Engineer: The target is the small subunit of nitrite reductase (NADH) from Paenibacillus: MSIQVKSVYHQVGPLTSFPPGVGKEVRIGTHELAVFRMADGGVYALENRTPHRKGGPLAEAIVSGHYIYCPLRDLKIDVRDGRVQEPDTGQAQVYAVKIKDGCVHIEVPA

The starting design is a 67-residue minibinder: SEESREEYERLEERYEELERDYKFLRKLKRAAIRGGASEEEVEFIREIKEEIKIRMRYLRKLINALQ

In silico complex, binder last:
Amino acid sequence: MSIQVKSVYHQVGPLTSFPPGVGKEVRIGTHELAVFRMADGGVYALENRTPHRKGGPLAEAIVSGHYIYCPLRDLKIDVRDGRVQEPDTGQAQVYAVKIKDGCVHIEVPA
Amino acid sequence: SEESREEYERLEERYEELERDYKFLRKLKRAAIRGGASEEEVEFIREIKEEIKIRMRYLRKLINALQ
């Protein structure tokens, strides 16, 4: 069975509503996201779930450089691609982000 | 104002101290597990790290409010 899933950008608020250095929870339909405005000026969106069997909200992670540090399992995650850094393994789902007219837009499956 | 700038710098320095402590405790916890530390010892470190995380998130809110 083959299913095509269309992805659509959704406006989730003005850039000014995303505090630098602190993750913010964002819901788009059934998608629970963690949005990070980092020191490099970039805005990154990841699923709001630590990439671990027991989960936990990723928006609470400590922000440092382009990494976030999940407190539950001490994972170090690169926000740019969602990859868990060695010696751990895992992958957080990332979502495309664009800034248009001062607002944050995130692309999620419809 | 000069008072606001000094407060901002003081809060940033405190945040950086906690950031270093958090990263150190992360390494300590992982080394303790490798060394066979008890579940109680590991949980103690986790609790300290959780308190530091809470303080860092609060400090970030204060720092952002001064900008």
């Amino acid at each position: 069975m083959s299913i095509q899933v269309k992805s659509v950008y959704h406006q989730v608020g003005p850039l000014t509503s995303f505090p630098p250095g602190v993750g913010k929870e964002v819901r788009i339909g059934t998608h629970e996201l963690a949005v990070f405005r980092m020191a490099d000026g970039g805005v990154y969106a990841l699923e709001n779930r630590t990439p671990h069997r027991k989960g936990g909200p990723l928006a609470e992670a400590i922000v440092s450089g382009h990494y976030i540090y999940c407190p539950l399992r001490d994972l170090k995650i690169d926000v740019r691609d969602g990859r868990v850094q060695e010696p751990d393994t895992g992958q957080a789902q990332v979502y495309a982000v664009k800034i248009k007219d001062g607002c944050v837009h995130i692309e999620v499956p419809a | 104002s000069e008072e606001s700038r000094e407060e901002y710098e003081r809060l940033e320095e405190r945040y950086e101290e906690l950031e270093r402590d958090y990263k150190f405790l992360r390494k300590l916890k992982r080394a303790a597990i490798r060394g066979g530390a008890s579940e109680e010892e590991v949980e103690f470190i986790r609790e300290i790290k959780e308190e530091i995380k809470i303080r860092m998130r609060y400090l970030r809110k204060l720092i952002n409010a001064l900008q």

Where do they meet?

Analyst: The binder's two helices cover a hydrophobic stretch of the target (Pro20, Val22, Ile62, Tyr69, Pro71) bordered by acidic Glu60, Asp74 and Asp88. All structures and binding effects here are computed, not measured. Each round makes replacements in the best binder so far, the parent.

Engineer: Take Y22M, R46N and N64L. Binder Tyr22 rests on target Ile62, Arg46 grazes target Leu72, and Asn64 hydrogen-bonds to target Pro20's backbone. Gain or loss?

Analyst: A large predicted loss, with no reliable pose. Removing a ring and a hydrogen-bond donor may both matter.

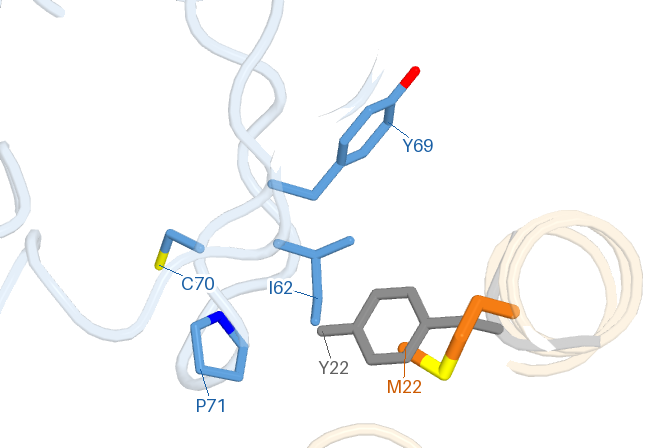
Y22M overlaid on the parent's pose near Ile62 and Pro71, with the old side chain gray, the new one orange and target residues blue. Dashes in these pictures mark polar contacts in a single prediction; the text counts only contacts that most of the models share.

Engineer: Are R30H, R46H and N64S bad news? Binder Arg30 bonds to target Asp74's backbone and pairs with target Asp88.

Analyst: Yes, very bad in the prediction, and the pose is uncertain. Histidine, shorter and mostly neutral, probably cannot replace that salt bridge.

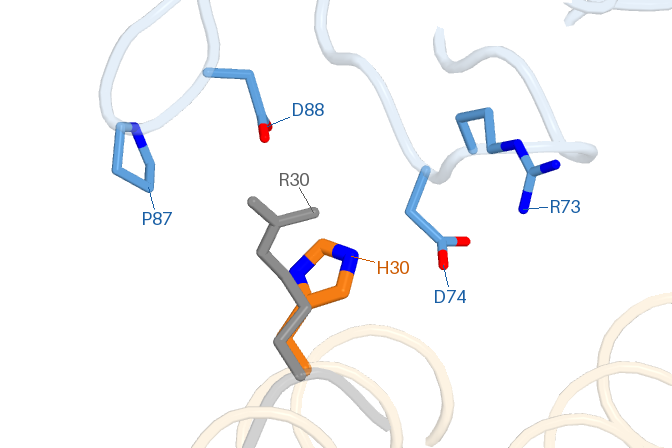
R30H overlaid on the parent's pose near target Asp74 and Asp88.

Engineer: Y22A, E50Y and R57Q: keep or toss? Binder Glu50 brushes target Pro71, and Arg57 bonds to target Ala59's backbone.

Analyst: Toss; predicted binding falls sharply. No dependable pose emerges, though alanine plausibly leaves target Ile62 less covered.

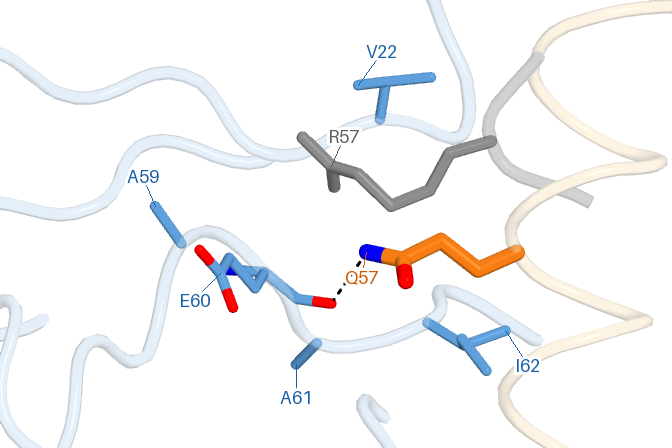
R57Q near target Ala59 and Glu60.

Engineer: Would K49Y, R60N and N64M hurt the grip? Binder Lys49 pairs with target Asp74, and Arg60 lies along target Pro20, Gly21 and Val22.

Analyst: Yes, the modelled grip weakens greatly, leaving no trustworthy pose. Losing positive charges against an acidic surface may contribute.

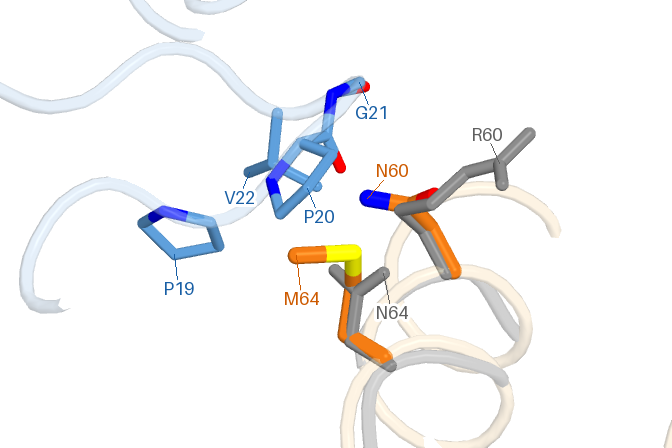
R60N and N64M overlaid on the parent's pose near target Pro20 and Val22.

Engineer: Now E12M, K23V and K53F. Binder Glu12 has no steady partner, Lys23 bonds to target Ser64 and touches Tyr69, and Lys53 pairs with target Glu60 while touching Ile62 and Pro71. Gain or loss?

Analyst: A large predicted gain, giving a new parent. The pose shifts: Met12 covers target Pro19, Pro20 and Val22, Val23 meets target Tyr69, and Phe53 lies on target Glu60 and Pro71. Burying nonpolar surface seems to outweigh the lost polar bonds, though no replacement can claim the credit alone.

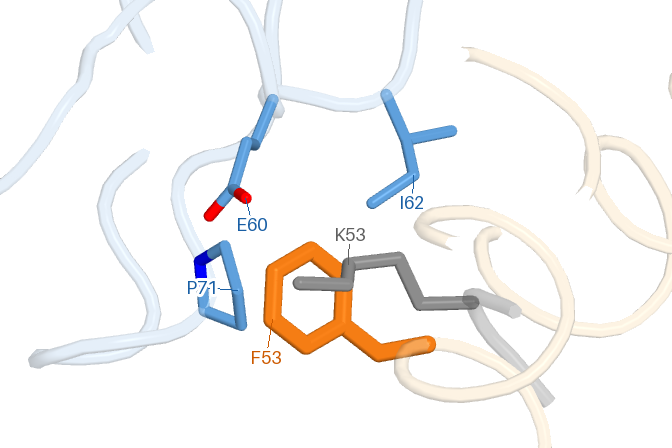
K53F beside target Glu60, Ile62 and Pro71.

Engineer: Are R26K, R30H and R60G bad news? Binder Arg26 touches target Tyr69 and, like Arg30, pairs with target Asp74. Arg60 now spans target Val22, Ala59 and Glu60.

Analyst: Yes, predicted binding is far weaker. Lys26 keeps the salt bridge but loses a backbone hydrogen bond, His30 disengages, and Gly60 hardly reaches target Val22. Arginine's reach probably matters, and glycine may also loosen the helix.

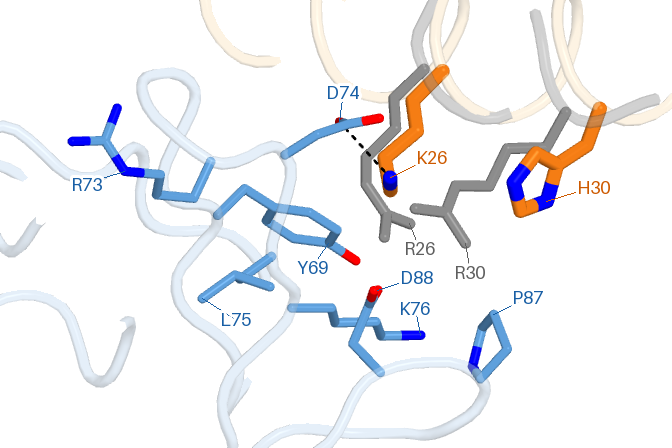
R26K and R30H near target Tyr69, Asp74 and Asp88.

Engineer: R26K, K29M and F53L: keep or toss? Binder Lys29 also pairs with target Asp74, and Phe53 covers target Pro71.

Analyst: Toss; computed binding drops steeply, without a reliable pose. Methionine cannot form the salt bridge, and leucine may cover the proline less well.

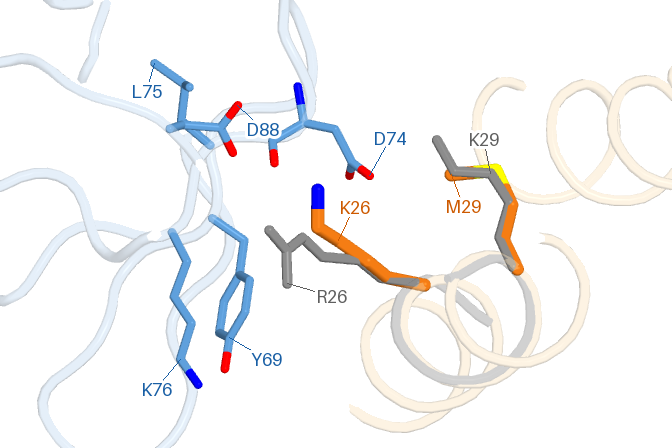
R26K and K29M overlaid on the parent's pose near target Tyr69 and Asp74.

Engineer: Would M12H, D21E and R26F hurt the grip? Binder Met12 covers the target's Pro19 loop, Asp21 has no steady partner, and Arg26 holds target Tyr69 and Asp74.

Analyst: No, predicted binding improves, and this becomes the parent. His12 bonds to target Pro20's backbone, Glu21 stays uninvolved, and Phe26 spreads over target Tyr69, Asp74, Leu75 and Lys76. That broad packing may compensate for the lost charge.

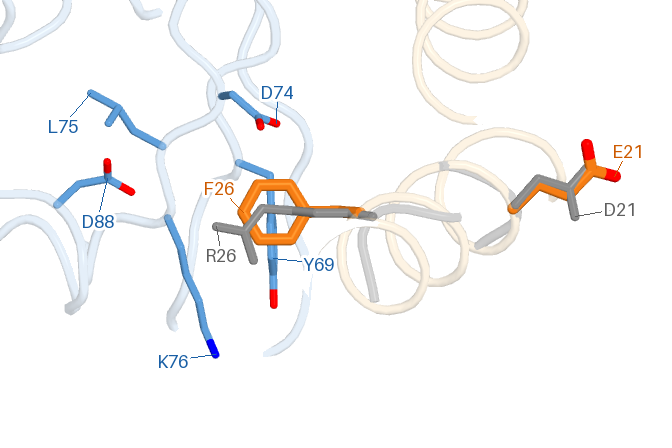
R26F and D21E, with target Tyr69, Asp74, Leu75 and Lys76.

Engineer: Next, Y22H, V23A and R60Y. Binder Tyr22 touches target Ile62 and Pro71, Val23 target Ser64 and Tyr69, and Arg60 target Val22, Ala59 and Glu60. Gain or loss?

Analyst: A large predicted loss, with the pose unresolved. Thinner packing or the missing charge could be responsible.

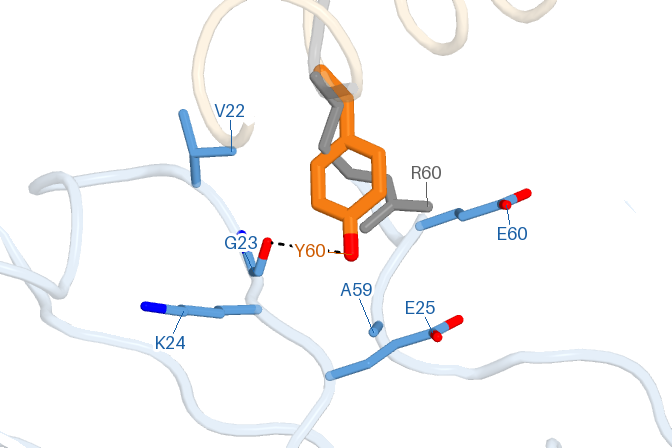
R60Y near target Val22, Ala59 and Glu60.

Engineer: Are Y8M, Y22F and K27F bad news? Binder Tyr8 rests on target Pro19, Tyr22 on target Ile62 and Pro71, and Lys27 skims target Tyr69.

Analyst: Yes, predicted binding weakens. Phe22 keeps its partners and Phe27 adds packing on target Tyr69 and Lys76, but Met8 lets go of the proline, and binder Val23 leaves target Ser64. Those losses may outweigh the added ring.

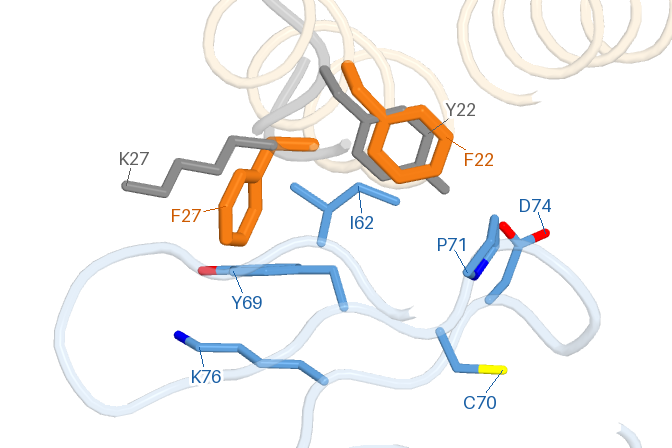
Y22F and K27F near target Ile62, Tyr69, Pro71 and Lys76.

Engineer: H12M, E19S and Y22H: keep or toss? Binder His12 bonds to target Pro20, Glu19 touches target Ile62 and bonds to Val63's backbone, and Tyr22 is as before.

Analyst: Either; predicted binding is about the same, so the parent stays. Met12 regains its packing, Ser19 only grazes target Ile62, and His22 keeps tyrosine's partners. Histidine's tolerance here suggests the earlier loss with Y22H owed more to its companions.

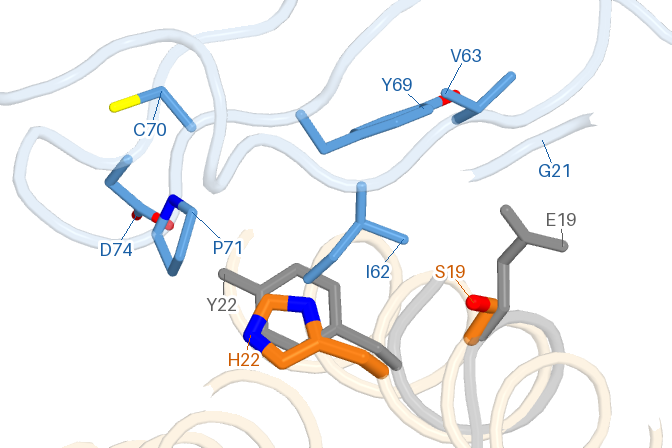
Y22H and E19S near target Ile62, Val63 and Pro71.

Engineer: Would F26Y, R60Y and N64R hurt the grip? Binder Phe26 and Arg60 sit as before, and Asn64 now bonds to target Gly23's backbone and touches Lys24.

Analyst: Yes, badly, by prediction. Tyr26 loses target Leu75 and Arg64 makes only glancing contact. Tyr60 keeps arginine's partners and bonds to target Gly23, but lacks its charge. Asparagine may simply fit that loop better than arginine does.

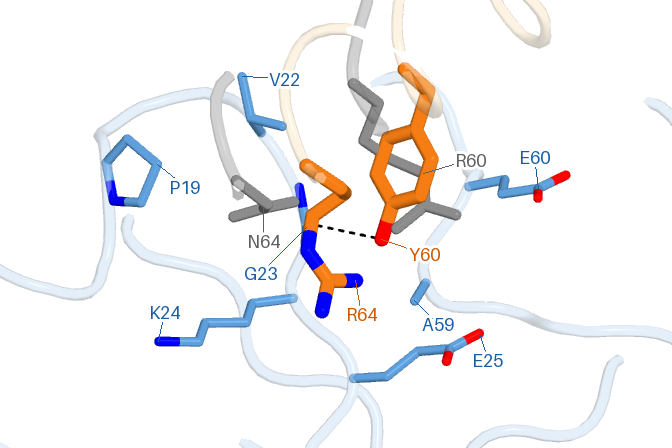
R60Y and N64R near target Gly23, Lys24 and Glu60.

Engineer: Consider E19A, A31E and E50M. Binder Glu19 holds target Ile62 and Val63, while Ala31 and Glu50 lack steady partners. Gain or loss?

Analyst: A predicted gain, and the new parent. Ala19 scarcely touches the target, Glu31 and Met50 have no steady contact, and binder Arg60 gains a bond to target Gly23's backbone. The contacts explain little, though removing acids near an acidic target might help.

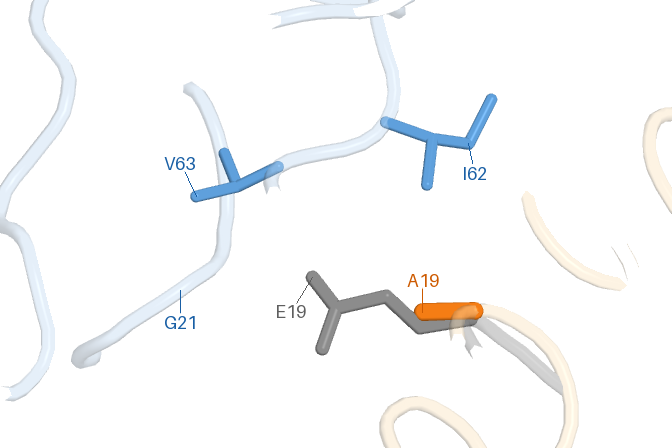
E19A beside target Ile62 and Val63.

Engineer: Are A19D, F53I and N64T bad news? Binder Ala19 grazes target Ile62, Phe53 covers target Glu60, Pro71 and Leu72, and Asn64 holds target Gly23.

Analyst: Yes, predicted binding is much weaker. Asp19 bonds to target Val63's backbone, but Ile53 trades target Glu60 and Leu72 for Ile62, and Thr64 detaches. These β-branched residues probably lack the reach, and suit helices poorly.

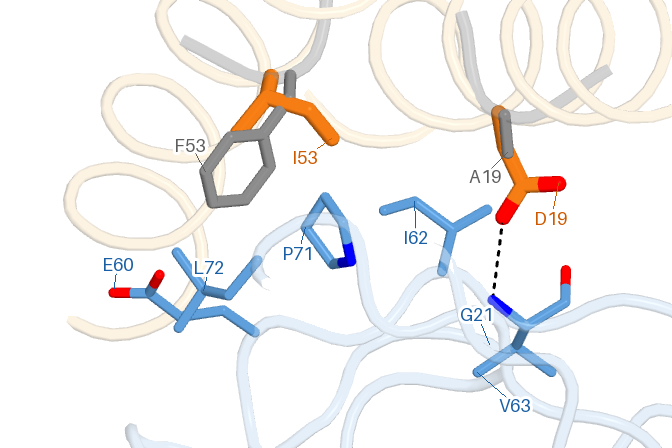
F53I and A19D near target Ile62, Val63, Pro71 and Leu72.

Engineer: Y15R, R30Q and R60S: keep or toss? Binder Tyr15 rests on target Val22, Arg30 holds target Asp74 and Asp88, and Arg60 now also pairs with target Glu25.

Analyst: Toss; modelled binding worsens greatly. Arg15 keeps target Val22 and bonds to Gly21's backbone, but Gln30 and Ser60 barely reach the target. Their lost salt bridges are the likeliest cause.

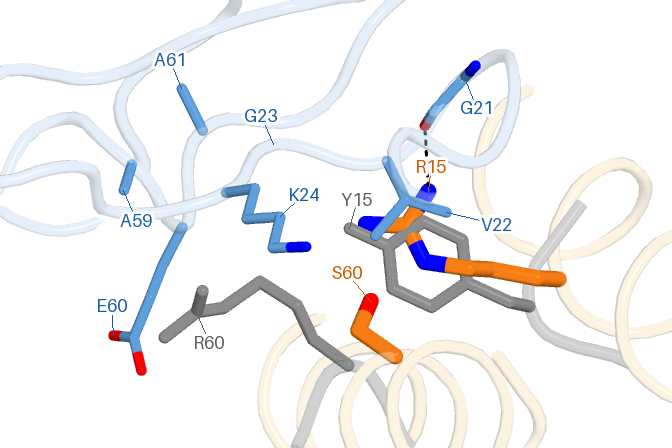
R60S and Y15R near target Gly21, Val22 and Glu60.

Engineer: Would V23L, R30Y and K49N hurt the grip? Binder Val23 touches target Ser64 and Tyr69, while Arg30 and Lys49 hold target Asp88 and Asp74.

Analyst: Yes, predicted binding weakens. Leu23 adds target Ile62, but Tyr30 only brushes the acids, Asn49 disengages, and binder Phe26 loses much of its packing. Binder Arg46 picks up target Asp74, apparently without making up the difference.

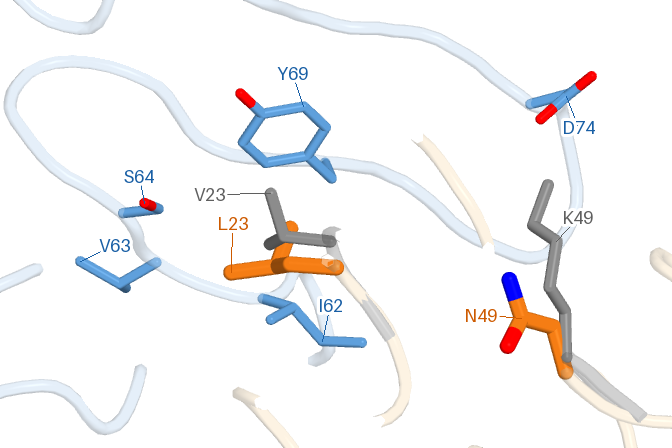
V23L and K49N near target Ile62, Tyr69 and Asp74.

Engineer: Which design is best overall?

Analyst: The one carrying E19A, A31E and E50M, on top of K23V, K53F, D21E, R26F and histidine at position 12. It has a confident modelled interface and is predicted to bind far better than the start: SEESREEYERLHERYEELAREYVFLFKLKREAIRGGASEEEVEFIREIKMEIFIRMRYLRKLINALQ

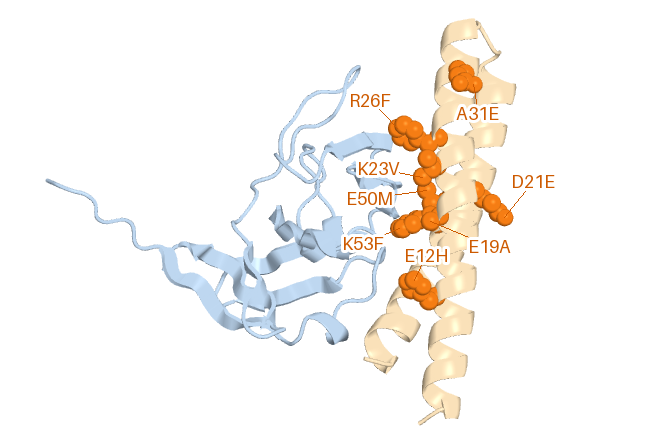
The final complex, with the target pale blue, the binder pale orange and side chains differing from the start as orange spheres.

Engineer: So what does this target want?

Analyst: The predictions favor a nonpolar, largely aromatic center on the binder: Phe26 and Val23 on target Tyr69, Phe53 on target Pro71, and a ring at position 22 on target Ile62. Binder Tyr8 and Tyr15 cover target Pro19 and Val22. Position 12 appears to accept histidine or methionine, and position 19 can be small.

Around that center, they favor long, positive side chains: binder Lys29 and Lys49 at target Asp74, Arg30 at target Asp88, Arg57 at target Glu60, and Arg60 at target Glu25. Binder Asn64 supplies a hydrogen bond to target Gly23's backbone.

Avoid replacing Arg30, Arg60 or Asn64, or making Phe53 aliphatic, since every such variant is predicted to bind worse. Replacements always come in groups here, so each single-position preference remains an inference.